The starting design was a nanobody modelled against a UPF0033 domain-containing protein, resting on a mostly helical face and its neighbouring loops.

Target: MEDYEITETLDVTGQNCPMPVVKTKQAVDELDAGAVLEVLATDPGSVSDLGGWAETTDGVELLDQDADEADGRYTHYVRKTE

Starting binder: QVQLVESGGGLVQAGGSLRLSCAVSGRALKPFFIGWFRQAPGKEREFVATIIWSDGRLLYADSVKGRFTISRDTAKNMVFLQMNSLKIEDTALYYCAVLAFYYDEDSGQNKSDIYWGQGTQVTVSS

A model of the two together, with the target as the first chain:
């Protein structure tokens, strides 16, 4: 696991697809290179959706995803890499 | 260039129906989703309905479930929103939007962007 500091937290809990991806894309666009966005979600679809979005988009990197299936909580860590 | 052009808005009485269309034109892109959003005066833009392109999931905001249906015609590059049982609260400017991937030849990178249409007005009267 990389050591990184979180620059900003985006709370998209209670929001379903496509809103976690929309909000993450918008937030990352406003960040400086090297910044790390922590994304808090409750939509289980966010795991595959954010993963697919990040894998296909140059200039962003999905550092980690933490799924708490019992509580329906998902945390995504996205770096703007430029 | 990618352009989204909405049509089908208008004035309708409460309880009535409208069908919105979104024509997607321009260069080929790989959509992540294509969907509908709306914005009423003095309010933030809100999600209405979407099609997730990779698996075909249809998703709706709670406020429109059972009344609105999103569909697509891939052959015509069109997305539709059938709006039934319209309420005064549905009055808004309706936008088609796509989050899509494309290869940017100038930078040599695969990018993603959200493209918005200009909007089509839906006004529901009592």
């Amino acid at each position: 696991m990389e050591d990184y500091e979180i620059t900003e937290t985006l709370d998209v809990t209670g929001q379903n697809c496509p809103m976690p991806v929309v909000k993450t894309k918008q937030a990352v666009d406003e960040l400086d290179a090297g910044a790390v966005l922590e994304v808090l979600a409750t939509d289980p679809g966010s795991v595959s959706d954010l993963g697919g979005w990040a894998e296909t988009t140059d200039g962003v990197e999905l550092l980690d995803q933490d799924a708490d299936e019992a509580d329906g909580r998902y945390t995504h860590y996205v770096r703007k890499t430029e | 260039q990618v352009q989204l052009v909405e049509s089908g808005g208008g004035l309708v009485q409460a309880g009535g129906s409208l069908r919105l269309s979104c024509a997607v034109s321009g260069r080929a892109l790989k959509p992540f989703f294509i969907g509908w959003f709306r914005q009423a005066p003095g309010k933030e833009r809100e999600f209405v309905a979407t099609i997730i392109w990779s698996d075909g999931r249809l998703l709706y905001a709670d406020s429109v479930k059972g009344r609105f249906t999103i569909s697509r015609d891939t052959a015509k590059n069109m997305v539709f929103l059938q709006m039934n049982s319209l309420k005064i609260e549905d009055t808004a400017l309706y936008y088609c939007a796509v989050l899509a991937f494309y290869y940017d030849e100038d930078s040599g990178q695969n990018k993603s962007d959200i493209y918005w249409g200009q909007g089509t007005q839906v006004t529901v009267s009592s």

Numbering is sequential along each chain, not an antibody scheme. Nothing was measured: all structures and effects on binding were computed.

The binder's F33, F37, F47, T50, I52 and L59 covered a nonpolar patch formed by target C17, P18, M19 and V22. Its F32 and R57 met target D49, while CDR3 lay across target K25, W53 and T56 to D58. Each step was compared with the baseline, meaning the best design up to then.

Step 1 was S112->D in CDR3, where the serine had hydrogen-bonded to target K25, W53 and T57. The binder was predicted to hold on more tightly, and this became the baseline. Aspartate kept those bonds and formed a salt bridge with target K25, while binder D113 lost its own. A short acid probably suited this spot by pairing with the lysine and accepting hydrogen bonds at once.

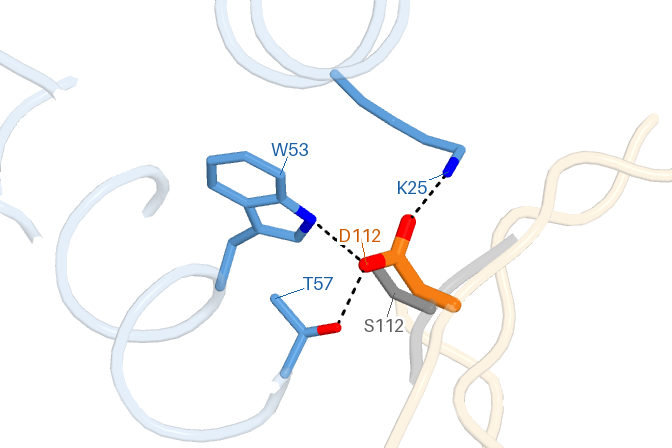
S112->D beside target K25, W53 and T57, with the old side chain gray, the new one orange and target residues blue. In every panel, a dashed line is a polar contact in that particular model; the text counts only contacts that most of the models share.

Step 2, Q109->R/N110->R, changed CDR3 residues that had met target T57, D58 and E82. Binding would probably be improved, and both substitutions were carried forward. R109 formed a salt bridge with target E82. R110 formed one with target D58, kept the backbone bonds and reached the backbone of target E55. Positive charge plausibly complemented this acidic edge, though neither arginine was tried alone.

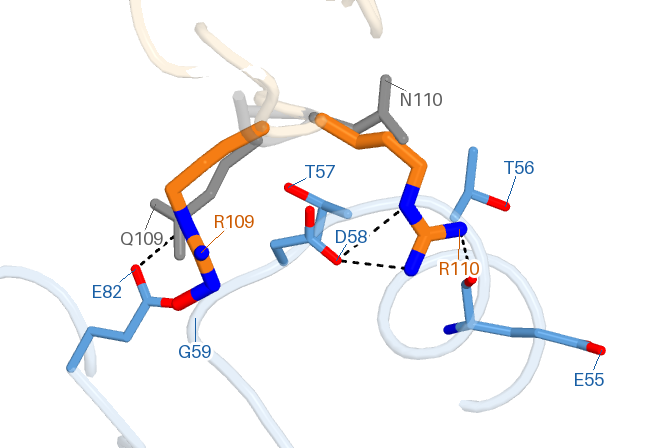
Q109->R/N110->R near target E55, T57, D58 and E82.

Step 3, F32->R/R110->H, replaced a CDR1 ring lying against target V21 and D49, and the arginine paired with target D58. The model expected binding to fall sharply, and found no reliable pose. Losing either the nonpolar cover or the salt bridge could have been responsible.

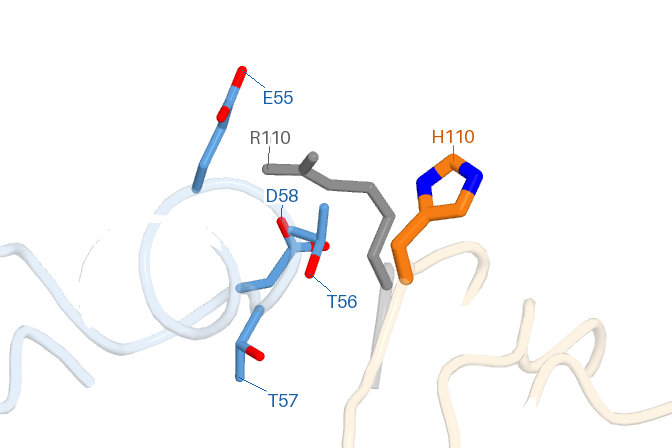
R110->H near target E55, T56, T57 and D58.

Step 4 was P31->I/I34->L/I52->L/L59->F. The CDR1 pair had no lasting target contact, and the CDR2 pair touched target C17. Predicted affinity improved, and all four joined the baseline. F59 stayed against target C17, while L52 only grazed target D49. Binder F32 shifted from target V21 to W53, F33 from target V22 to C17, and R57 lost its salt bridge. The patch may have fitted better overall, but no substitution could be credited individually.

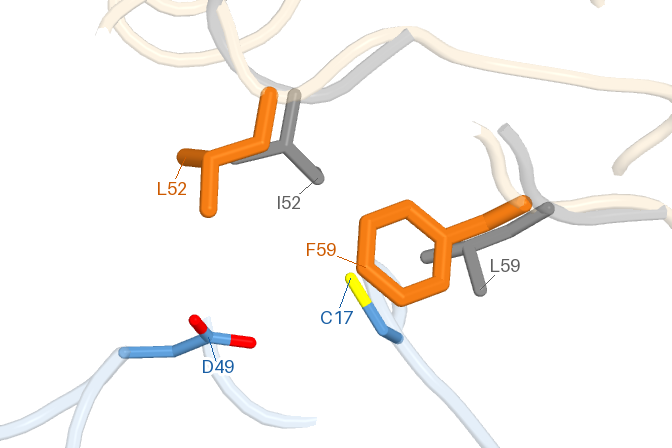
I52->L/L59->F near target C17 and D49.

Step 5, T50->N/F59->W/F101->L/D112->E, altered contacts with target P18, C17, the W53/T56/T57 surface and K25, respectively. A far looser hold was predicted, with no dependable pose. Glutamate kept the charge but may have been too long, although the other three changes clouded that reading.

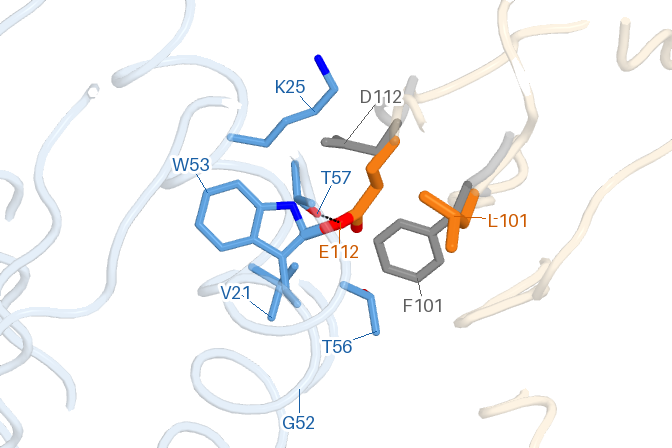
F101->L/D112->E near target K25, W53, T56 and T57.

Step 6 was F32->P/R110->D/K111->H/D113->S. F32 had touched target D49 and W53, R110 paired with target D58, and the other two skimmed target T57 and K25. Binding would probably be severely compromised, and the model could not settle on a placement. An acid facing target D58 might repel it, and proline might distort CDR1.

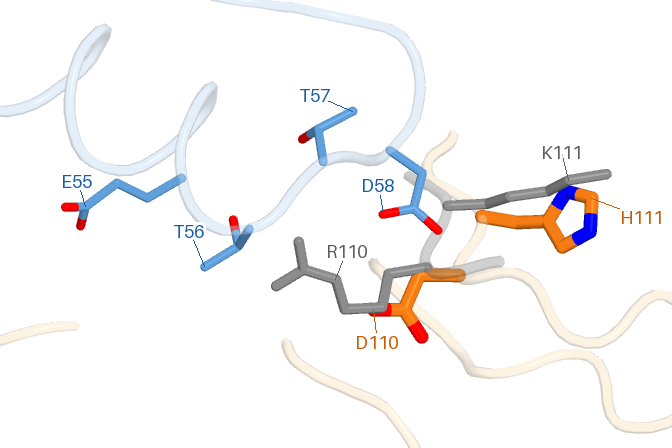
R110->D/K111->H near target E55, T56, T57 and D58.

Step 7, F101->G/D113->K, removed the CDR3 ring lying over target W53, T56 and T57 and reversed a charge at the fringe of target K25. Binding was expected to fall steeply. G101 made no lasting contact, and K113 remained peripheral. Stripping cover from the tryptophan seemed the likelier cause, though a lysine near target K25 might also have hurt.

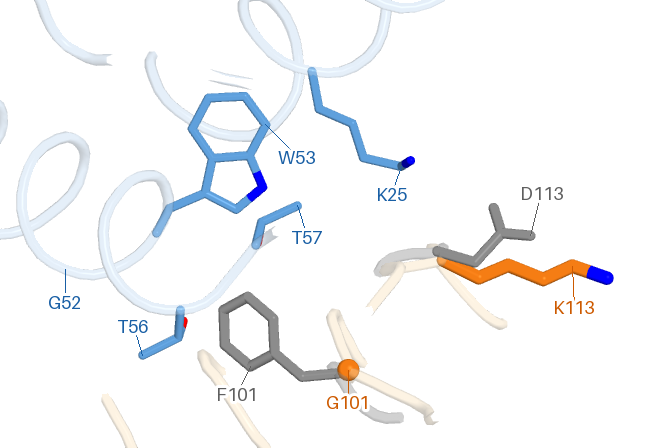
F101->G/D113->K near target K25, W53, T56 and T57.

Step 8, F59->L/D106->A, restored the original leucine against target C17 and changed a CDR3 residue with no regular target contact. Predicted affinity was lower. L59 still reached target C17, but binder F32 and F33 regained target V21 and V22, F33 left target C17, and binder L99 lost its contact with target K25. This partial reversal of step 4 suggested that the ring helped position its neighbours.

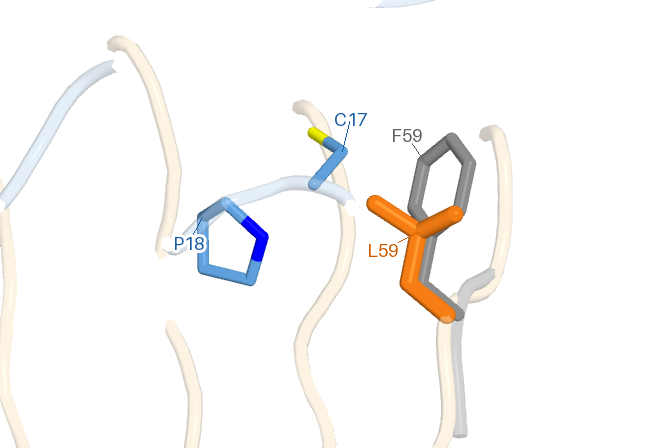
F59->L beside target C17 and P18.

Step 9 was D112->Q alone, at the aspartate bonded to target K25, W53 and T57. The modelled hold was far looser than the baseline's, with no trustworthy pose. This isolated position 112 as highly sensitive. Glutamine can hydrogen-bond, but it is neutral and longer, and either difference could have spoiled the fit.

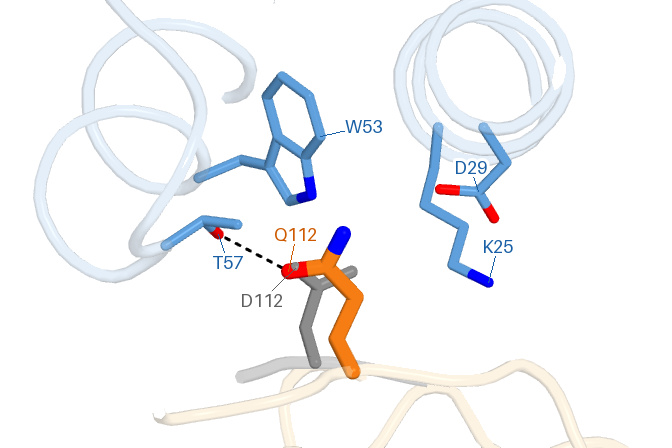
D112->Q near target K25, D29, W53 and T57.

Step 10, F59->L/R110->N, reverted the residues facing target C17 and D58. Binding would probably be badly compromised. N110 retained backbone bonds to target D58 but lost the salt bridge and the bonds to target E55 and T57. The other shifts matched step 8, so the larger drop pointed to the missing arginine.

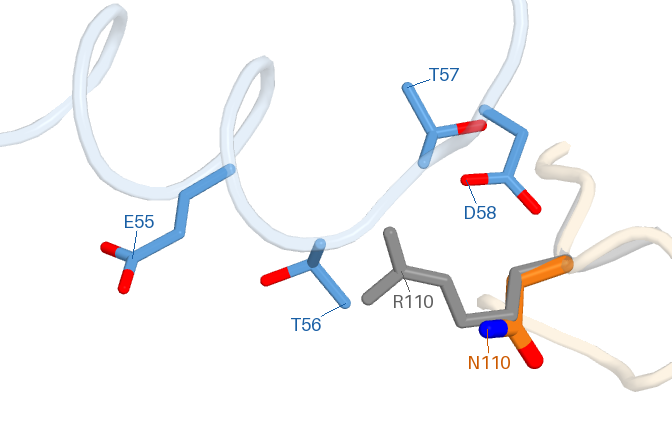
R110->N near target E55, T56, T57 and D58.

Step 11 was F59->L/Y103->F/K111->Y/D112->G. F59 had touched target C17, Y103 had no stable partner, K111 brushed target T57, and D112 paired with target K25. The model expected a large fall in binding and could not place the binder reliably. Glycine has no side chain to replace the aspartate's bonds, which was one plausible cause.

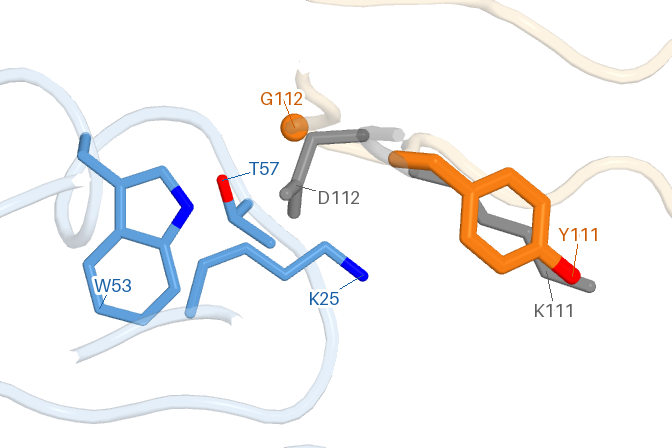
K111->Y/D112->G near target K25, W53 and T57.

Step 12, F32->Q/F59->V, replaced the rings against target D49 and W53 and against target C17. Predicted affinity was much reduced. Q32 hydrogen-bonded to the backbone of target D49 but left target W53. V59 still touched target C17, and binder R57 recovered its salt bridge with target D49. The polar gains apparently could not make up for the lost aromatic surface.

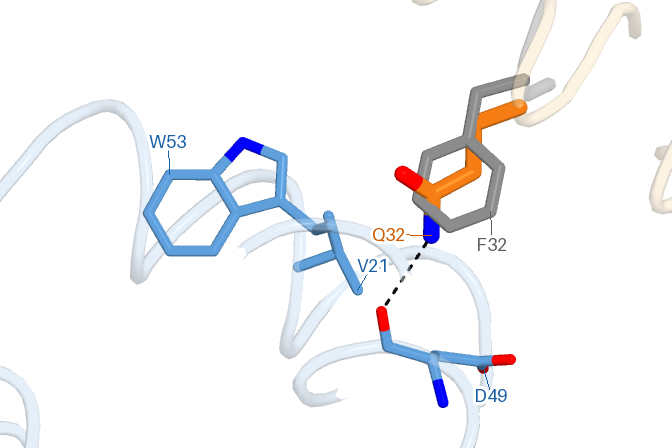
F32->Q near target V21, D49 and W53.

Step 13, F33->R/R109->Y, changed the ring over target C17 and P18 and the arginine paired with target E82. The binder was predicted to hold on much more loosely, with its position left uncertain. Placing a charge on a nonpolar patch and removing one from the acidic edge could both have been costly.

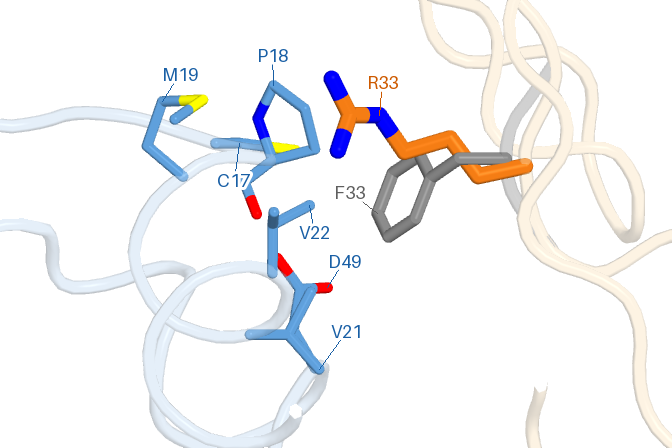
F33->R, laid onto the earlier design's pose, near target C17, P18, M19 and V22.

Step 14, D112->G/I114->V, shortened two CDR3 side chains that met target K25. Binding would probably be greatly weakened, and no convincing pose emerged. Valine was the milder change, so the loss of the aspartate was the stronger suspect.

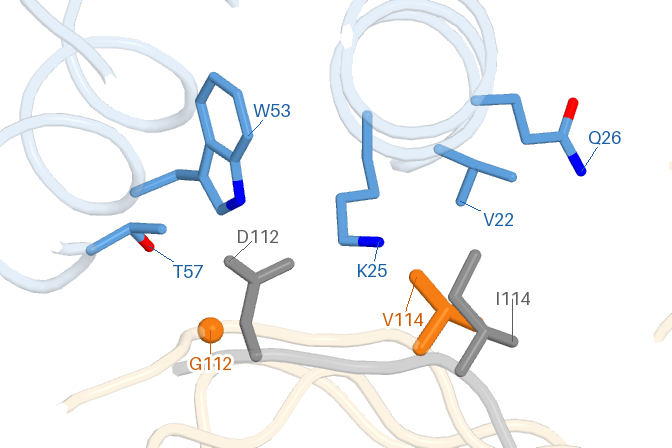
D112->G/I114->V near target V22, K25, W53 and T57.

Step 15 was F32->Q/L99->G/D112->F/D113->H. F32 had rested against target D49 and W53, and the three CDR3 residues bordered target K25, D113 only lightly. Expected binding fell a long way, without a credible placement. Phenylalanine at 112 could supply neither the salt bridge nor the side-chain hydrogen bonds, and glycine at 99 presumably left the lysine less supported.

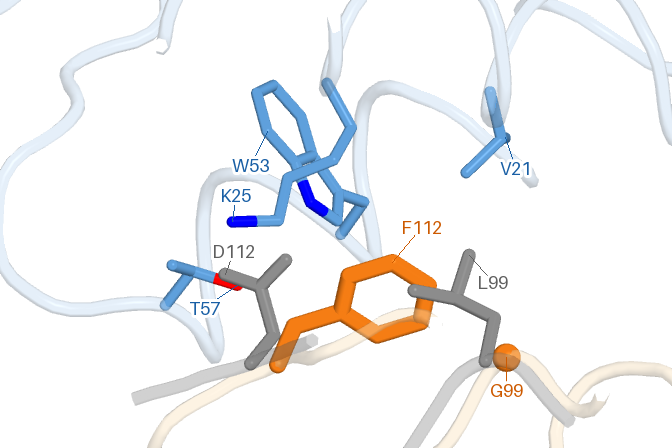
L99->G/D112->F near target V21, K25, W53 and T57.

Step 16 was K30->R/F59->R/D112->T/D113->S. K30 and D113 had skimmed target T56 and K25, F59 touched target C17, and D112 bonded to target K25, W53 and T57. Predicted affinity was heavily compromised. R30 and S113 stayed marginal and R59 still reached target C17, but T112 merely touched target T57. The vanished polar bonds probably contributed to the drop.

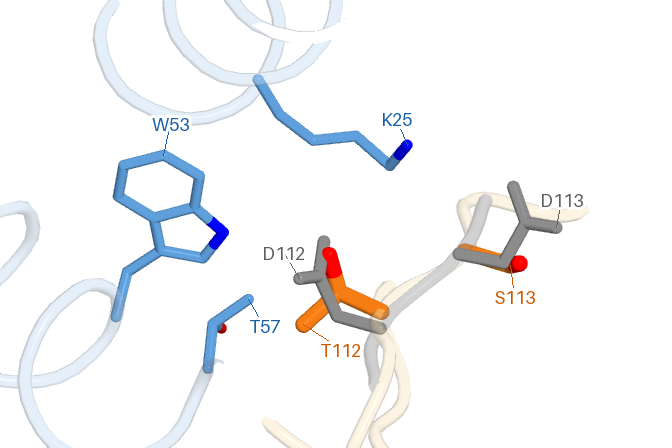
D112->T/D113->S near target K25, W53 and T57.

Step 17, F32->L/F33->S/L99->F/D112->N, replaced the CDR1 rings spanning target C17, P18, D49 and W53, plus two residues against target K25. A much looser hold was predicted, and the pose was unresolved. Asparagine is close to aspartate in shape but uncharged. With both rings also gone, that did not isolate the role of charge.

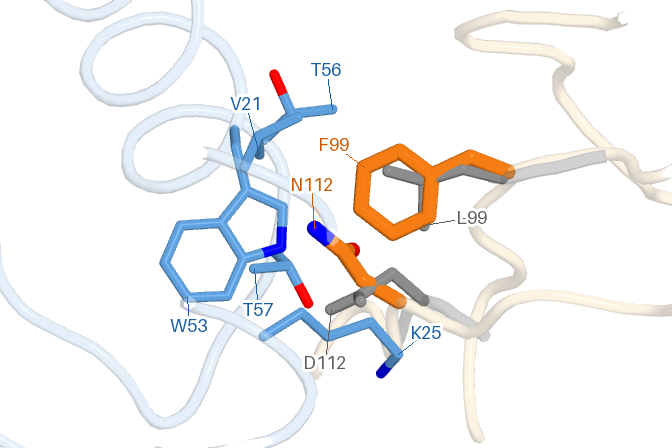
L99->F/D112->N, laid onto the earlier design's pose, near target K25, W53 and T57.

Step 18, F33->Y/T50->Y, changed two residues touching target P18, with F33 also against target C17. Binding would probably be far weaker. Both tyrosines touched target P18, and Y33 left target C17 for V21 and a hydrogen bond to D49, while binder F32 lost target W53. Crowding was possible, but the contacts did not clearly explain so large a loss.

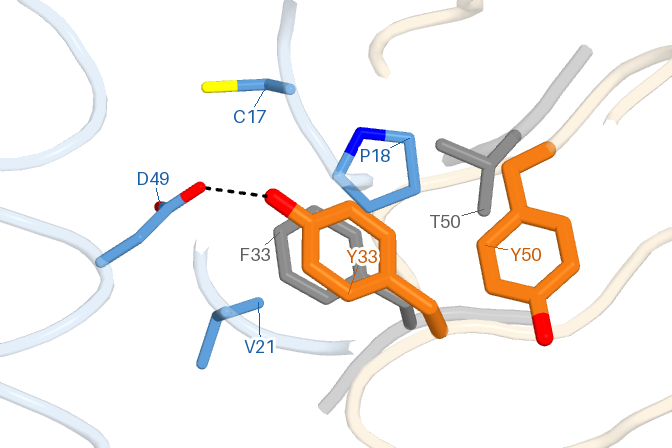
F33->Y/T50->Y near target C17, P18, V21 and D49.

Step 19, F32->Y/F33->Y/T50->G/F59->N, altered the residues covering target C17, P18, D49 and W53. The model expected binding to drop sharply and gave no firm pose. Added hydroxyls and smaller CDR2 side chains may together have made this surface too polar and poorly filled.

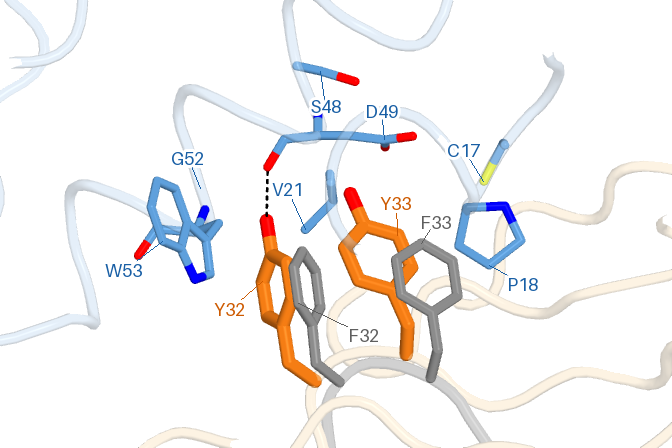
F32->Y/F33->Y near target C17, P18, D49 and W53.

The best design overall came from step 4 and carried P31->I/I34->L/I52->L/L59->F/Q109->R/N110->R/S112->D. It had a confidently modelled interface and was predicted to bind far better than the starting nanobody.

Final binder: QVQLVESGGGLVQAGGSLRLSCAVSGRALKIFFLGWFRQAPGKEREFVATILWSDGRLFYADSVKGRFTISRDTAKNMVFLQMNSLKIEDTALYYCAVLAFYYDEDSGRRKDDIYWGQGTQVTVSS

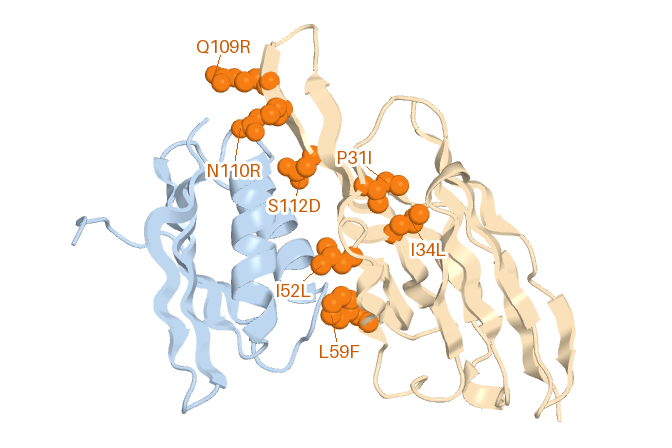
The whole final complex, with the target pale blue, the binder pale orange and side chains that differ from the start as orange spheres.

For this target, the predictions favored aspartate at binder position 112, where target K25, W53 and T57 meet, with binder L99 and I114 alongside the lysine. This had the clearest support, since it came from single substitutions. They also favored arginines at binder 109 and 110, facing target E82 and D58, with the backbone at 110 bonded to the target's loop.

Elsewhere they favored nonpolar cover: binder F32 and F101 over target W53, F33 and F59 against target C17, and the small T50 by target P18. Framework F37 and F47 covered target M19 but were never varied. The changes to avoid were replacing D112, removing or reversing the positive charge at 109 and 110, and trading the phenylalanines for smaller or more polar residues, even where a new hydrogen bond appeared. Most of those warnings came from combined substitutions, so they were firmer for regions than for individual positions.